A phenylalanine lay at the centre of the site, on a helix that also presented other aromatic side chains and two glutamates. The target was an acyl carrier protein from Cyclobacteriaceae, with the sequence: MNQQFTLLKKAAEVFHSYGISLSGARKNDHFIQKLNMDPIFINGLIFELEYQLQLFLQDEKLQKAATPKELIALFLEIPQDN

The starting design was a 91-residue minibinder: RRKEIMFRKAKRFLRGFPDEAESHPSPEKVRLMVSYLKRAAEAAKEGARSEEDRRVAEELLRLAERAGRAGGPEEFERLIEEVREAASRLR

In silico complex, binder last:
């Protein structure tokens, strides 16, 4: 419960630094087609999320997320492991 | 364990960064690129398992600082080449 709130707060902060409000329509925009992000910035955003959340995902899964909403959903699906 | 995964991802990012970088970035792009280099270098330093990898990560961090001060595209391109060389030495 607290983990998902903390995760969403951190993710919102990262996206906000890119000018993307998760409360707005842009969370559904395609990184490339609508947001016009170069690969370096998409990859940097993903790495920043992984670093800030301390959750490191397989590249195959990350490549499937095309929008901010889809990317965040991947992090929310991760079970807590030790 | 988590630090090992963090280091591996940071290394991959640092090694791939030069090929993805633009040679004539706008000031906003430079700011973001510098922040990415700093973050990845910090992660590599935190996750390094050897003194040599830690020293290379510190070198990469210094390169990121210099990239933020680059006075033009030639200097920025030269710094990107130095990042390529340094990142290739991470084990």
């Amino acid at each position: 419960m607290n983990q998902q709130f903390t995760l969403l707060k951190k993710a919102a902060e990262v996206f906000h630094s890119y000018g993307i409000s998760l409360s707005g329509a842009r969370k559904n925009d395609h990184f490339i087609q609508k947001l016009n992000m170069d690969p370096i910035f998409i990859n940097g955003l993903i790495f920043e999320l992984e670093y800030q959340l301390q959750l490191f995902l397989q590249d195959e899964k990350l490549q499937k997320a095309a929008t901010p909403k889809e990317l965040i959903a991947l992090f929310l699906e991760i079970p807590q492991d030790n | 364990r988590r630090k090992e995964i963090m280091f591996r991802k940071a290394k991959r990012f640092l090694r791939g960064f030069p090929d993805e970088a633009e040679s004539h970035p706008s000031p906003e792009k430079v700011r973001l690129m510098v922040s990415y280099l700093k973050r990845a270098a910090e992660a590599a330093k935190e996750g390094a398992r050897s003194e040599e990898d830690r020293r290379v990560a510190e070198e990469l961090l210094r390169l990121a600082e210099r990239a933020g001060r680059a006075g033009g595209p030639e200097e920025f391109e030269r710094l990107i080449e130095e990042v390529r060389e340094a990142a290739s030495r991470l084990r």

All structures and binding outcomes described here were predicted, and none was measured.

Two binder helices flanked that phenylalanine, Phe47. The first reached target Phe56 and Asp59, while the second ran from target Phe41 to Tyr51. Each trial mutated the best design so far, termed the parent sequence, and was compared with it.

In the first trial, p.Lys29Pro within the binding region had a neutral influence on predicted binding. Proline gave up a salt bridge to target Asp38 and contact with Phe41. New contacts, including binder Leu32 against target Tyr18, may have compensated. The parent sequence was kept.

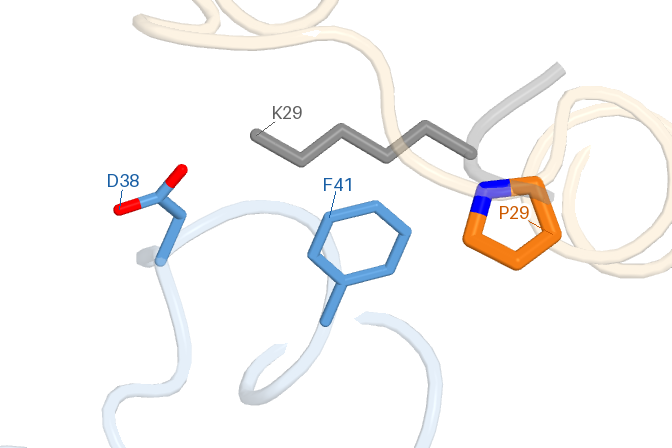
The p.Lys29Pro mutation beside target Asp38 and Phe41, with the old side chain gray, the new one orange and target residues blue. The close-ups each come from a single predicted structure, whose polar contacts are dashed; some don't hold up in repeat predictions, and the text doesn't count them.

Computationally, the binder carrying p.Ala43Leu bound unfavorably compared with the parent sequence. Alanine had fitted against target Phe47 and Tyr51, where leucine may have been too bulky, although the variant could not be placed reliably.

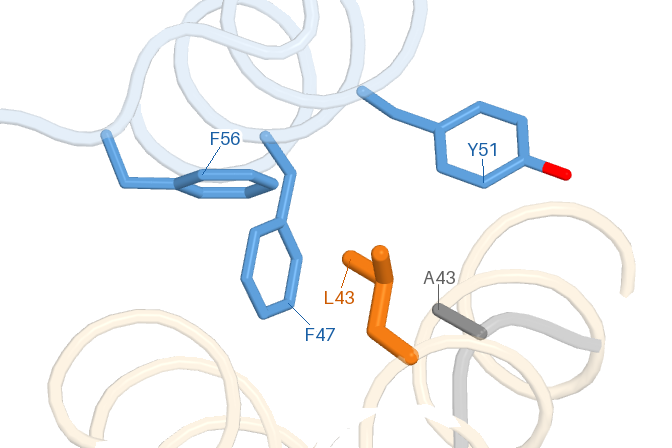
The p.Ala43Leu mutation with target Phe47, Tyr51 and Phe56.

With p.Phe17Asn, p.Lys29Thr and p.Leu32Phe, predicted binding deteriorated. Binder Phe17 had covered target Ile40, and the other two residues had met Phe41. No dependable complex emerged, so lost hydrophobic cover could not be distinguished from crowding by the new ring.

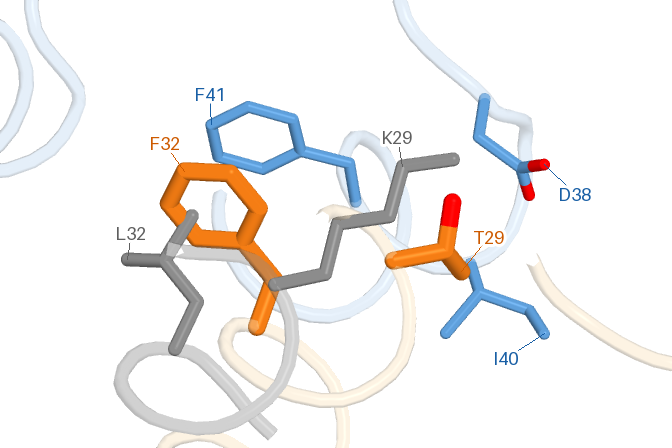
The p.Lys29Thr and p.Leu32Phe mutations with target Asp38, Ile40 and Phe41.

The p.Ala10Lys, p.Leu32Met and p.Ala43Leu mutations compromised predicted affinity. Both alanines had rested on target Phe47, and the variant's placement was uncertain. The leucine, already unfavorable alone, may have sufficed to explain the loss.

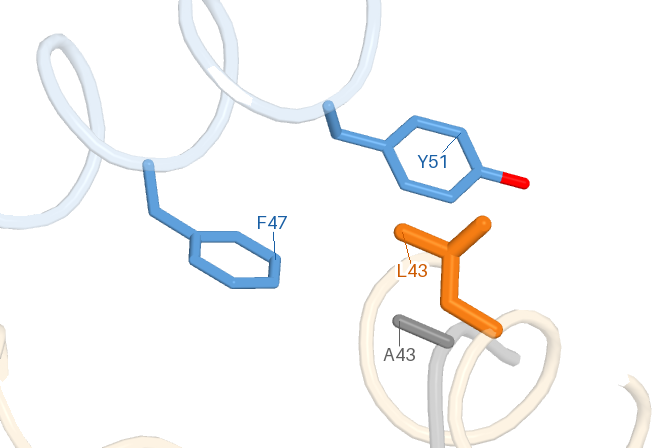
The p.Ala43Leu mutation, overlaid on the parent pose, with target Phe47 and Tyr51.

Within the binder's second helix, p.Tyr36Ile favored predicted binding and was carried forward. Tyrosine had hydrogen-bonded to target Tyr18 and lain against Tyr18, Phe41 and Gly44. Isoleucine kept only the packing with Tyr18 and Gly44, while binder Leu32 gained contact with target Tyr18, and binder Arg2 with target Phe56. A compact aliphatic group probably suited the surface over the glycine well enough to outweigh the lost hydrogen bond.

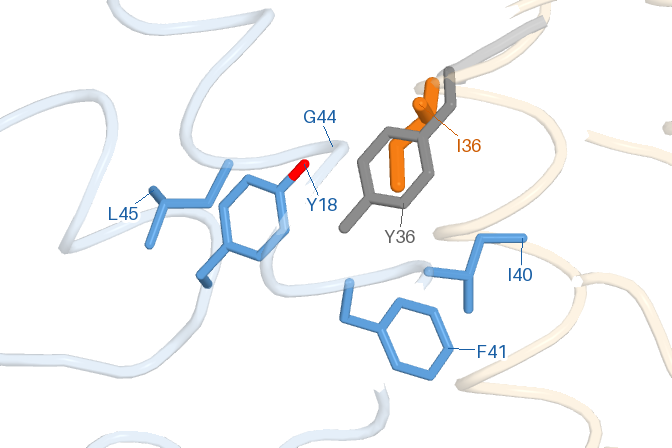
The p.Tyr36Ile mutation with target Tyr18, Phe41 and Gly44.

Computationally, the binder carrying p.Phe13Leu, p.His24Ile and p.Asp53Asn bound far more favorably and became the parent sequence. Leu13 retained the phenylalanine's contacts with target Asn43 and Gly44 and added Phe47. Binder Arg8 gained a salt bridge to target Asp59, while binder Glu20 and Met33 left target Ile40. Positions 24 and 53 had no stable contacts, making Leu13 the likeliest contributor, though it was never tested alone.

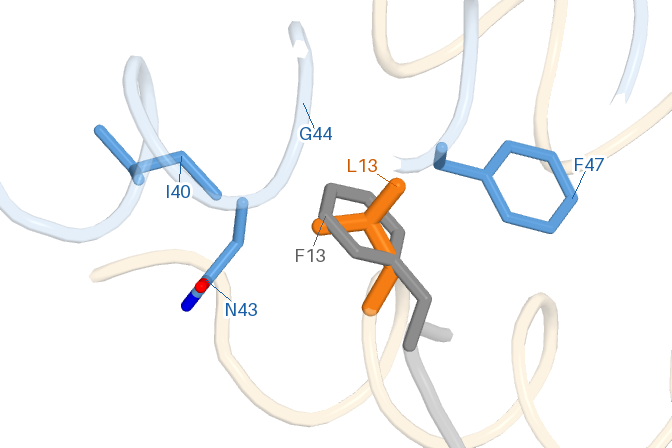
The p.Phe13Leu mutation with target Asn43, Gly44 and Phe47.

With p.Glu22Arg, p.Arg31Glu and p.Ser35Ala, predicted binding held steady, and the parent sequence stood. Of the original residues, only Arg31 had even grazed the target, at Ser17, and no replacement engaged it. Their peripheral location probably explained why two charge reversals were tolerated.

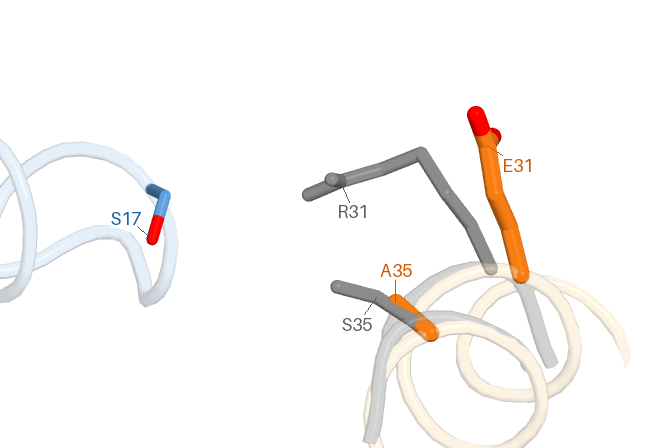
The p.Arg31Glu and p.Ser35Ala mutations with target Ser17.

The p.Met6Tyr, p.Arg12Asp and p.Leu32Val mutations severely compromised predicted affinity. Tyrosine exchanged methionine's packing against target Tyr51 and Phe56 for contacts that included hydrogen bonds to the backbone of Glu50 and Leu55. Aspartate removed the salt bridge to target Asp59, and the shorter valine kept target Phe41 but lost Tyr18. The new hydrogen bonds apparently could not repay these combined losses.

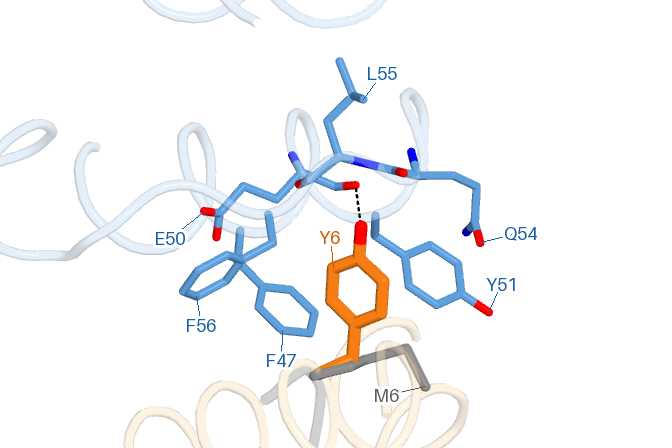
The p.Met6Tyr mutation with target Glu50, Tyr51, Leu55 and Phe56.

In and just before the loop joining the binding helices, p.Gly16Ser, p.Glu22Ala and p.Ser23Gly had a neutral influence on predicted binding and were not retained. Only Gly16 had brushed the target, at Ile40, and none of the new residues made lasting contact. Elsewhere, added packing on target Ile40 may have offset losses at Asp38, Asn43 and Gly44.

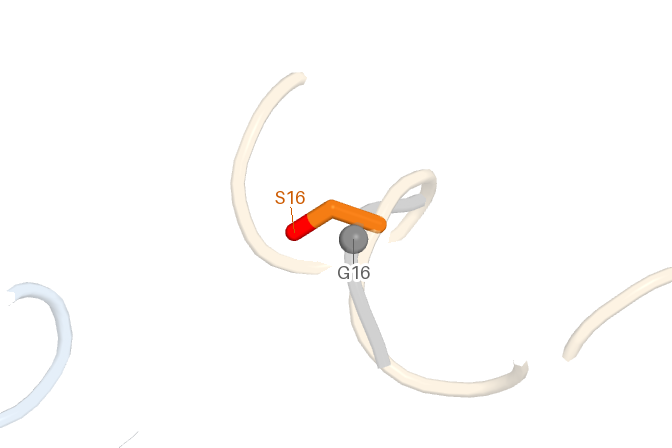
The p.Gly16Ser mutation, with no target residue close enough to draw.

Computationally, the binder carrying p.Lys9His, p.Arg31Gly and p.Leu32Ala bound far less favorably than the parent sequence. Lys9 had paired with target Glu50 and Asp59, hydrogen-bonded to the Leu57 backbone and lain across Phe47 and Phe56. Histidine, shorter and mostly uncharged, seemed unlikely to do the same. However, alanine also shortened a side chain serving target Tyr18 and Phe41, glycine could have loosened the helix, and no reliable complex was available to inspect.

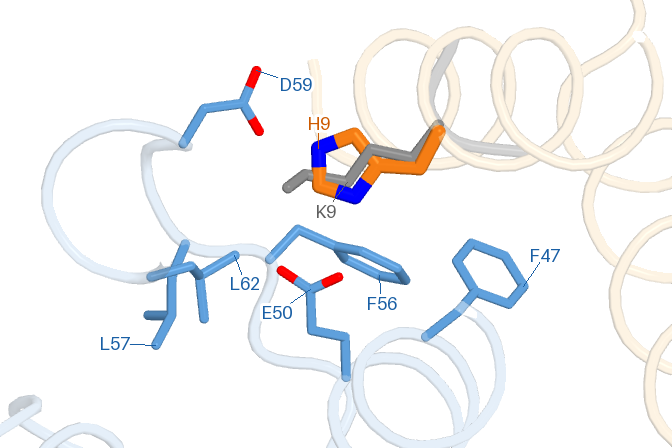
The p.Lys9His mutation, overlaid on the parent pose, with target Glu50, Leu57 and Asp59.

With p.Arg2Tyr, p.Arg39Glu and p.Ala43Ile, predicted binding deteriorated sharply. Binder Arg2 had been marginal, but Arg39 had stretched over target Phe47 and Tyr51 and paired with Glu48. Repulsion between glutamates and crowding by isoleucine were both plausible, although the binding mode remained unresolved.

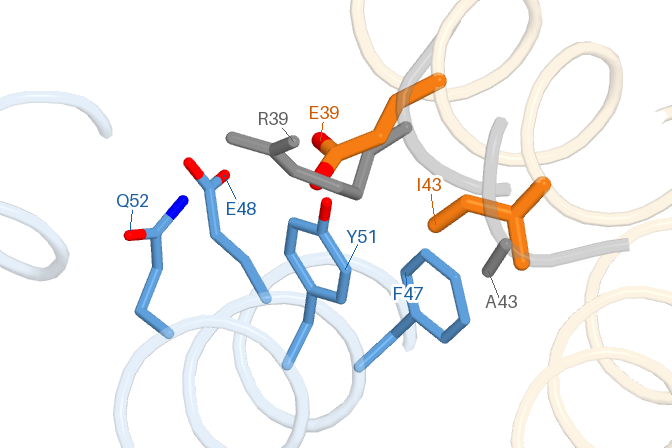
The p.Arg39Glu and p.Ala43Ile mutations with target Phe47, Glu48 and Tyr51.

The p.Arg12Leu, p.Phe17Gln and p.Met33Gln mutations compromised predicted affinity. Respectively, they removed the salt bridge to target Asp59, gave up packing on Ile40 and left only a glancing contact with Phe41. Binder Pro18 met target Ile40 instead, apparently without making up for the lost charge pair and hydrophobic cover.

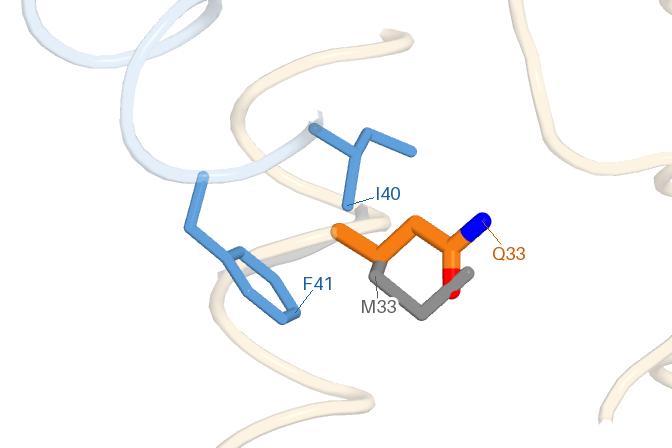
The p.Met33Gln mutation with target Ile40 and Phe41.

Within the binding region, p.Met6Arg, p.Leu13Asp and p.Arg39Phe strongly disfavored predicted binding. Charges replaced two hydrophobic residues that had covered target Tyr51, Phe56 and Phe47, while phenylalanine could not form a salt bridge to target Glu48. Any of these might have explained why the variant found no convincing position.

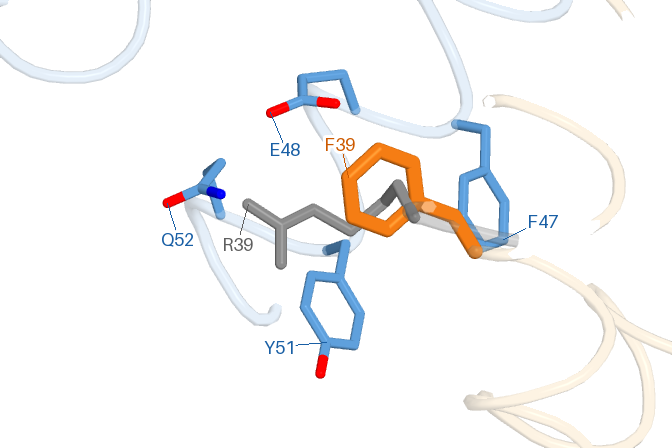
The p.Arg39Phe mutation with target Phe47, Glu48 and Tyr51.

Computationally, the binder carrying p.Ala10Pro bound much less favorably than the parent sequence. Alanine had touched target Phe47 from within the binder's first helix. Proline lacks the amide hydrogen needed for helical bonding and probably distorted this segment, though no trustworthy complex was obtained.

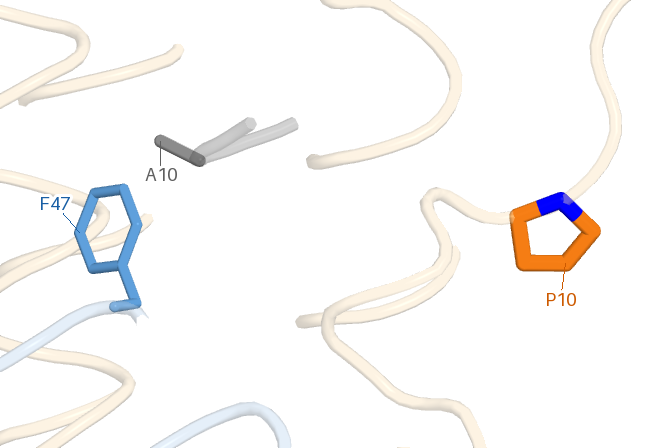
The p.Ala10Pro mutation, overlaid on the parent pose, with target Phe47.

With p.Arg1Ser, p.Ser23Gly and p.Arg49Glu, predicted binding improved, and all three entered the parent sequence. None of these loop positions held a stable target contact before or after, so direct interactions did not explain the gain. Binder Pro18 and Ile36 newly reached target Ile40, possibly through an indirect adjustment.

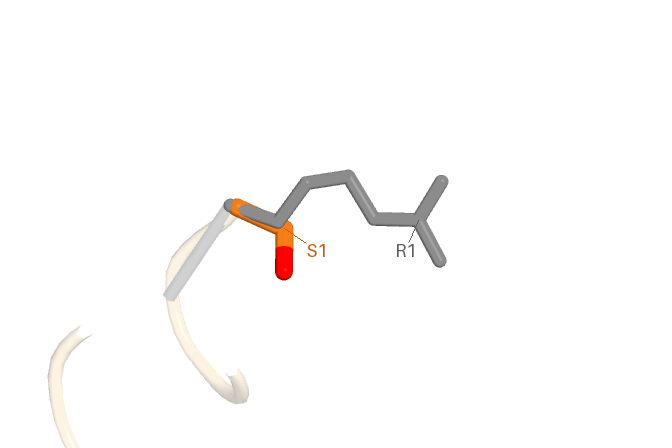
The p.Arg1Ser mutation, with no target residue close enough to draw.

The p.Ile36Arg mutation greatly compromised predicted affinity. Isoleucine had by then contacted target Ile40, Phe41 and Gly44, whereas arginine kept only Gly44. Binder Ala10, Leu13 and Phe17 also lost their respective contacts with target Phe47, Asn43 and Ile40, suggesting that a long, charged side chain on this nonpolar patch disturbed the wider interface.

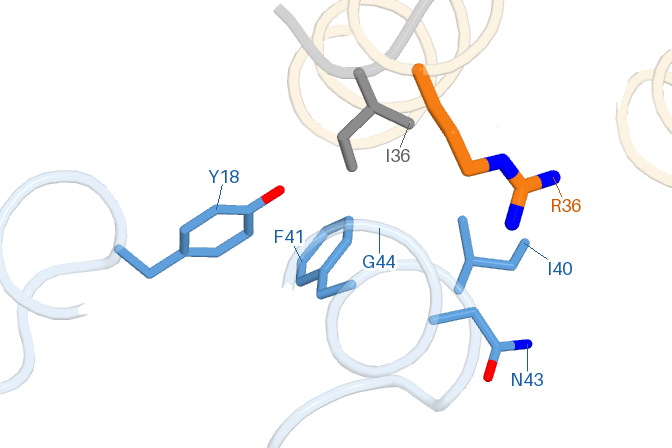
The p.Ile36Arg mutation with target Ile40, Phe41 and Gly44.

Within the two binding helices, p.Lys9Ile, p.Ile36Lys and p.Arg39Trp strongly disfavored predicted binding. Together they removed salt-bridge partners for target Glu48, Glu50 and Asp59 and again put a charge at binder position 36. The variant could not be positioned with confidence, and the individual effects were not separable.

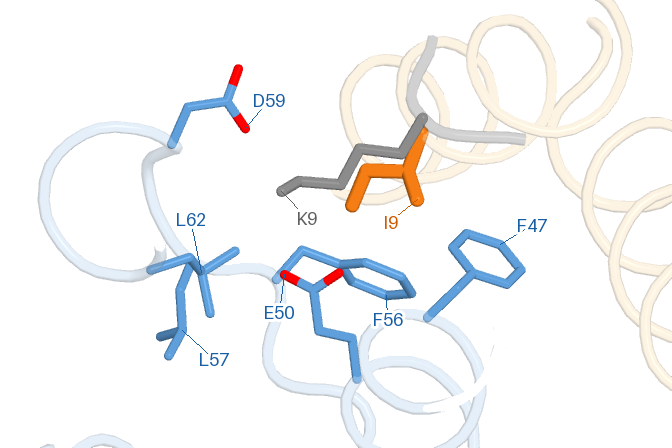
The p.Lys9Ile mutation, overlaid on the parent pose, with target Glu50, Phe56 and Asp59.

The best design carried p.Arg1Ser, p.Phe13Leu, p.Ser23Gly, p.His24Ile, p.Tyr36Ile, p.Arg49Glu and p.Asp53Asn. Its interface was modelled with confidence, and it was predicted to bind far better than the starting design. Its sequence was: SRKEIMFRKAKRLLRGFPDEAEGIPSPEKVRLMVSILKRAAEAAKEGAESEENRRVAEELLRLAERAGRAGGPEEFERLIEEVREAASRLR

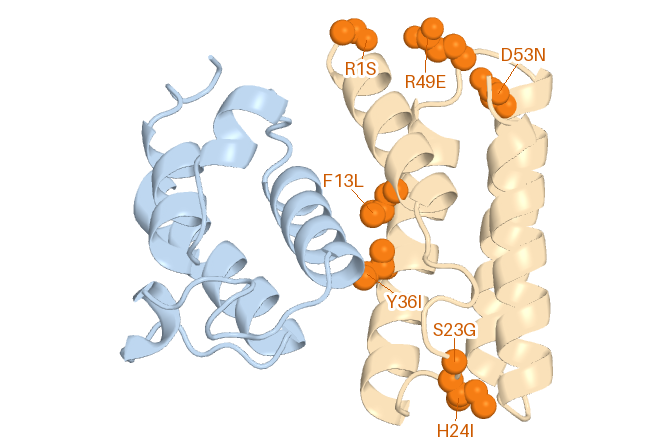
The final complex, with the target pale blue, the binder pale orange and side chains that differ from the start as orange spheres.

Overall, the predictions favored a binder that laid aliphatic side chains along the target helix from Ile40 to Phe47. Isoleucine at binder position 36 had the clearest support, outperforming tyrosine and arginine, while Leu13 was supported as part of a combination. Small residues at binder positions 10 and 43 suited the close approach to target Phe47. Around this core, binder Met6 covered target Tyr51 and Phe56, and binder Phe17, Leu32 and Met33 covered the patch formed by target Tyr18, Ile40 and Phe41.

Long basic side chains completed the preferred interface, with binder Lys9 pairing with target Glu50 and Asp59, Arg12 with target Asp59, and Arg39 with target Glu48, although these were only ever mutated in groups. The salt bridge from binder Lys29 appeared dispensable. The predictions argued against added bulk at position 43, proline at position 10, charged or polar residues in place of the hydrophobic contacts, and removal of the basic residues at positions 9, 12 and 39.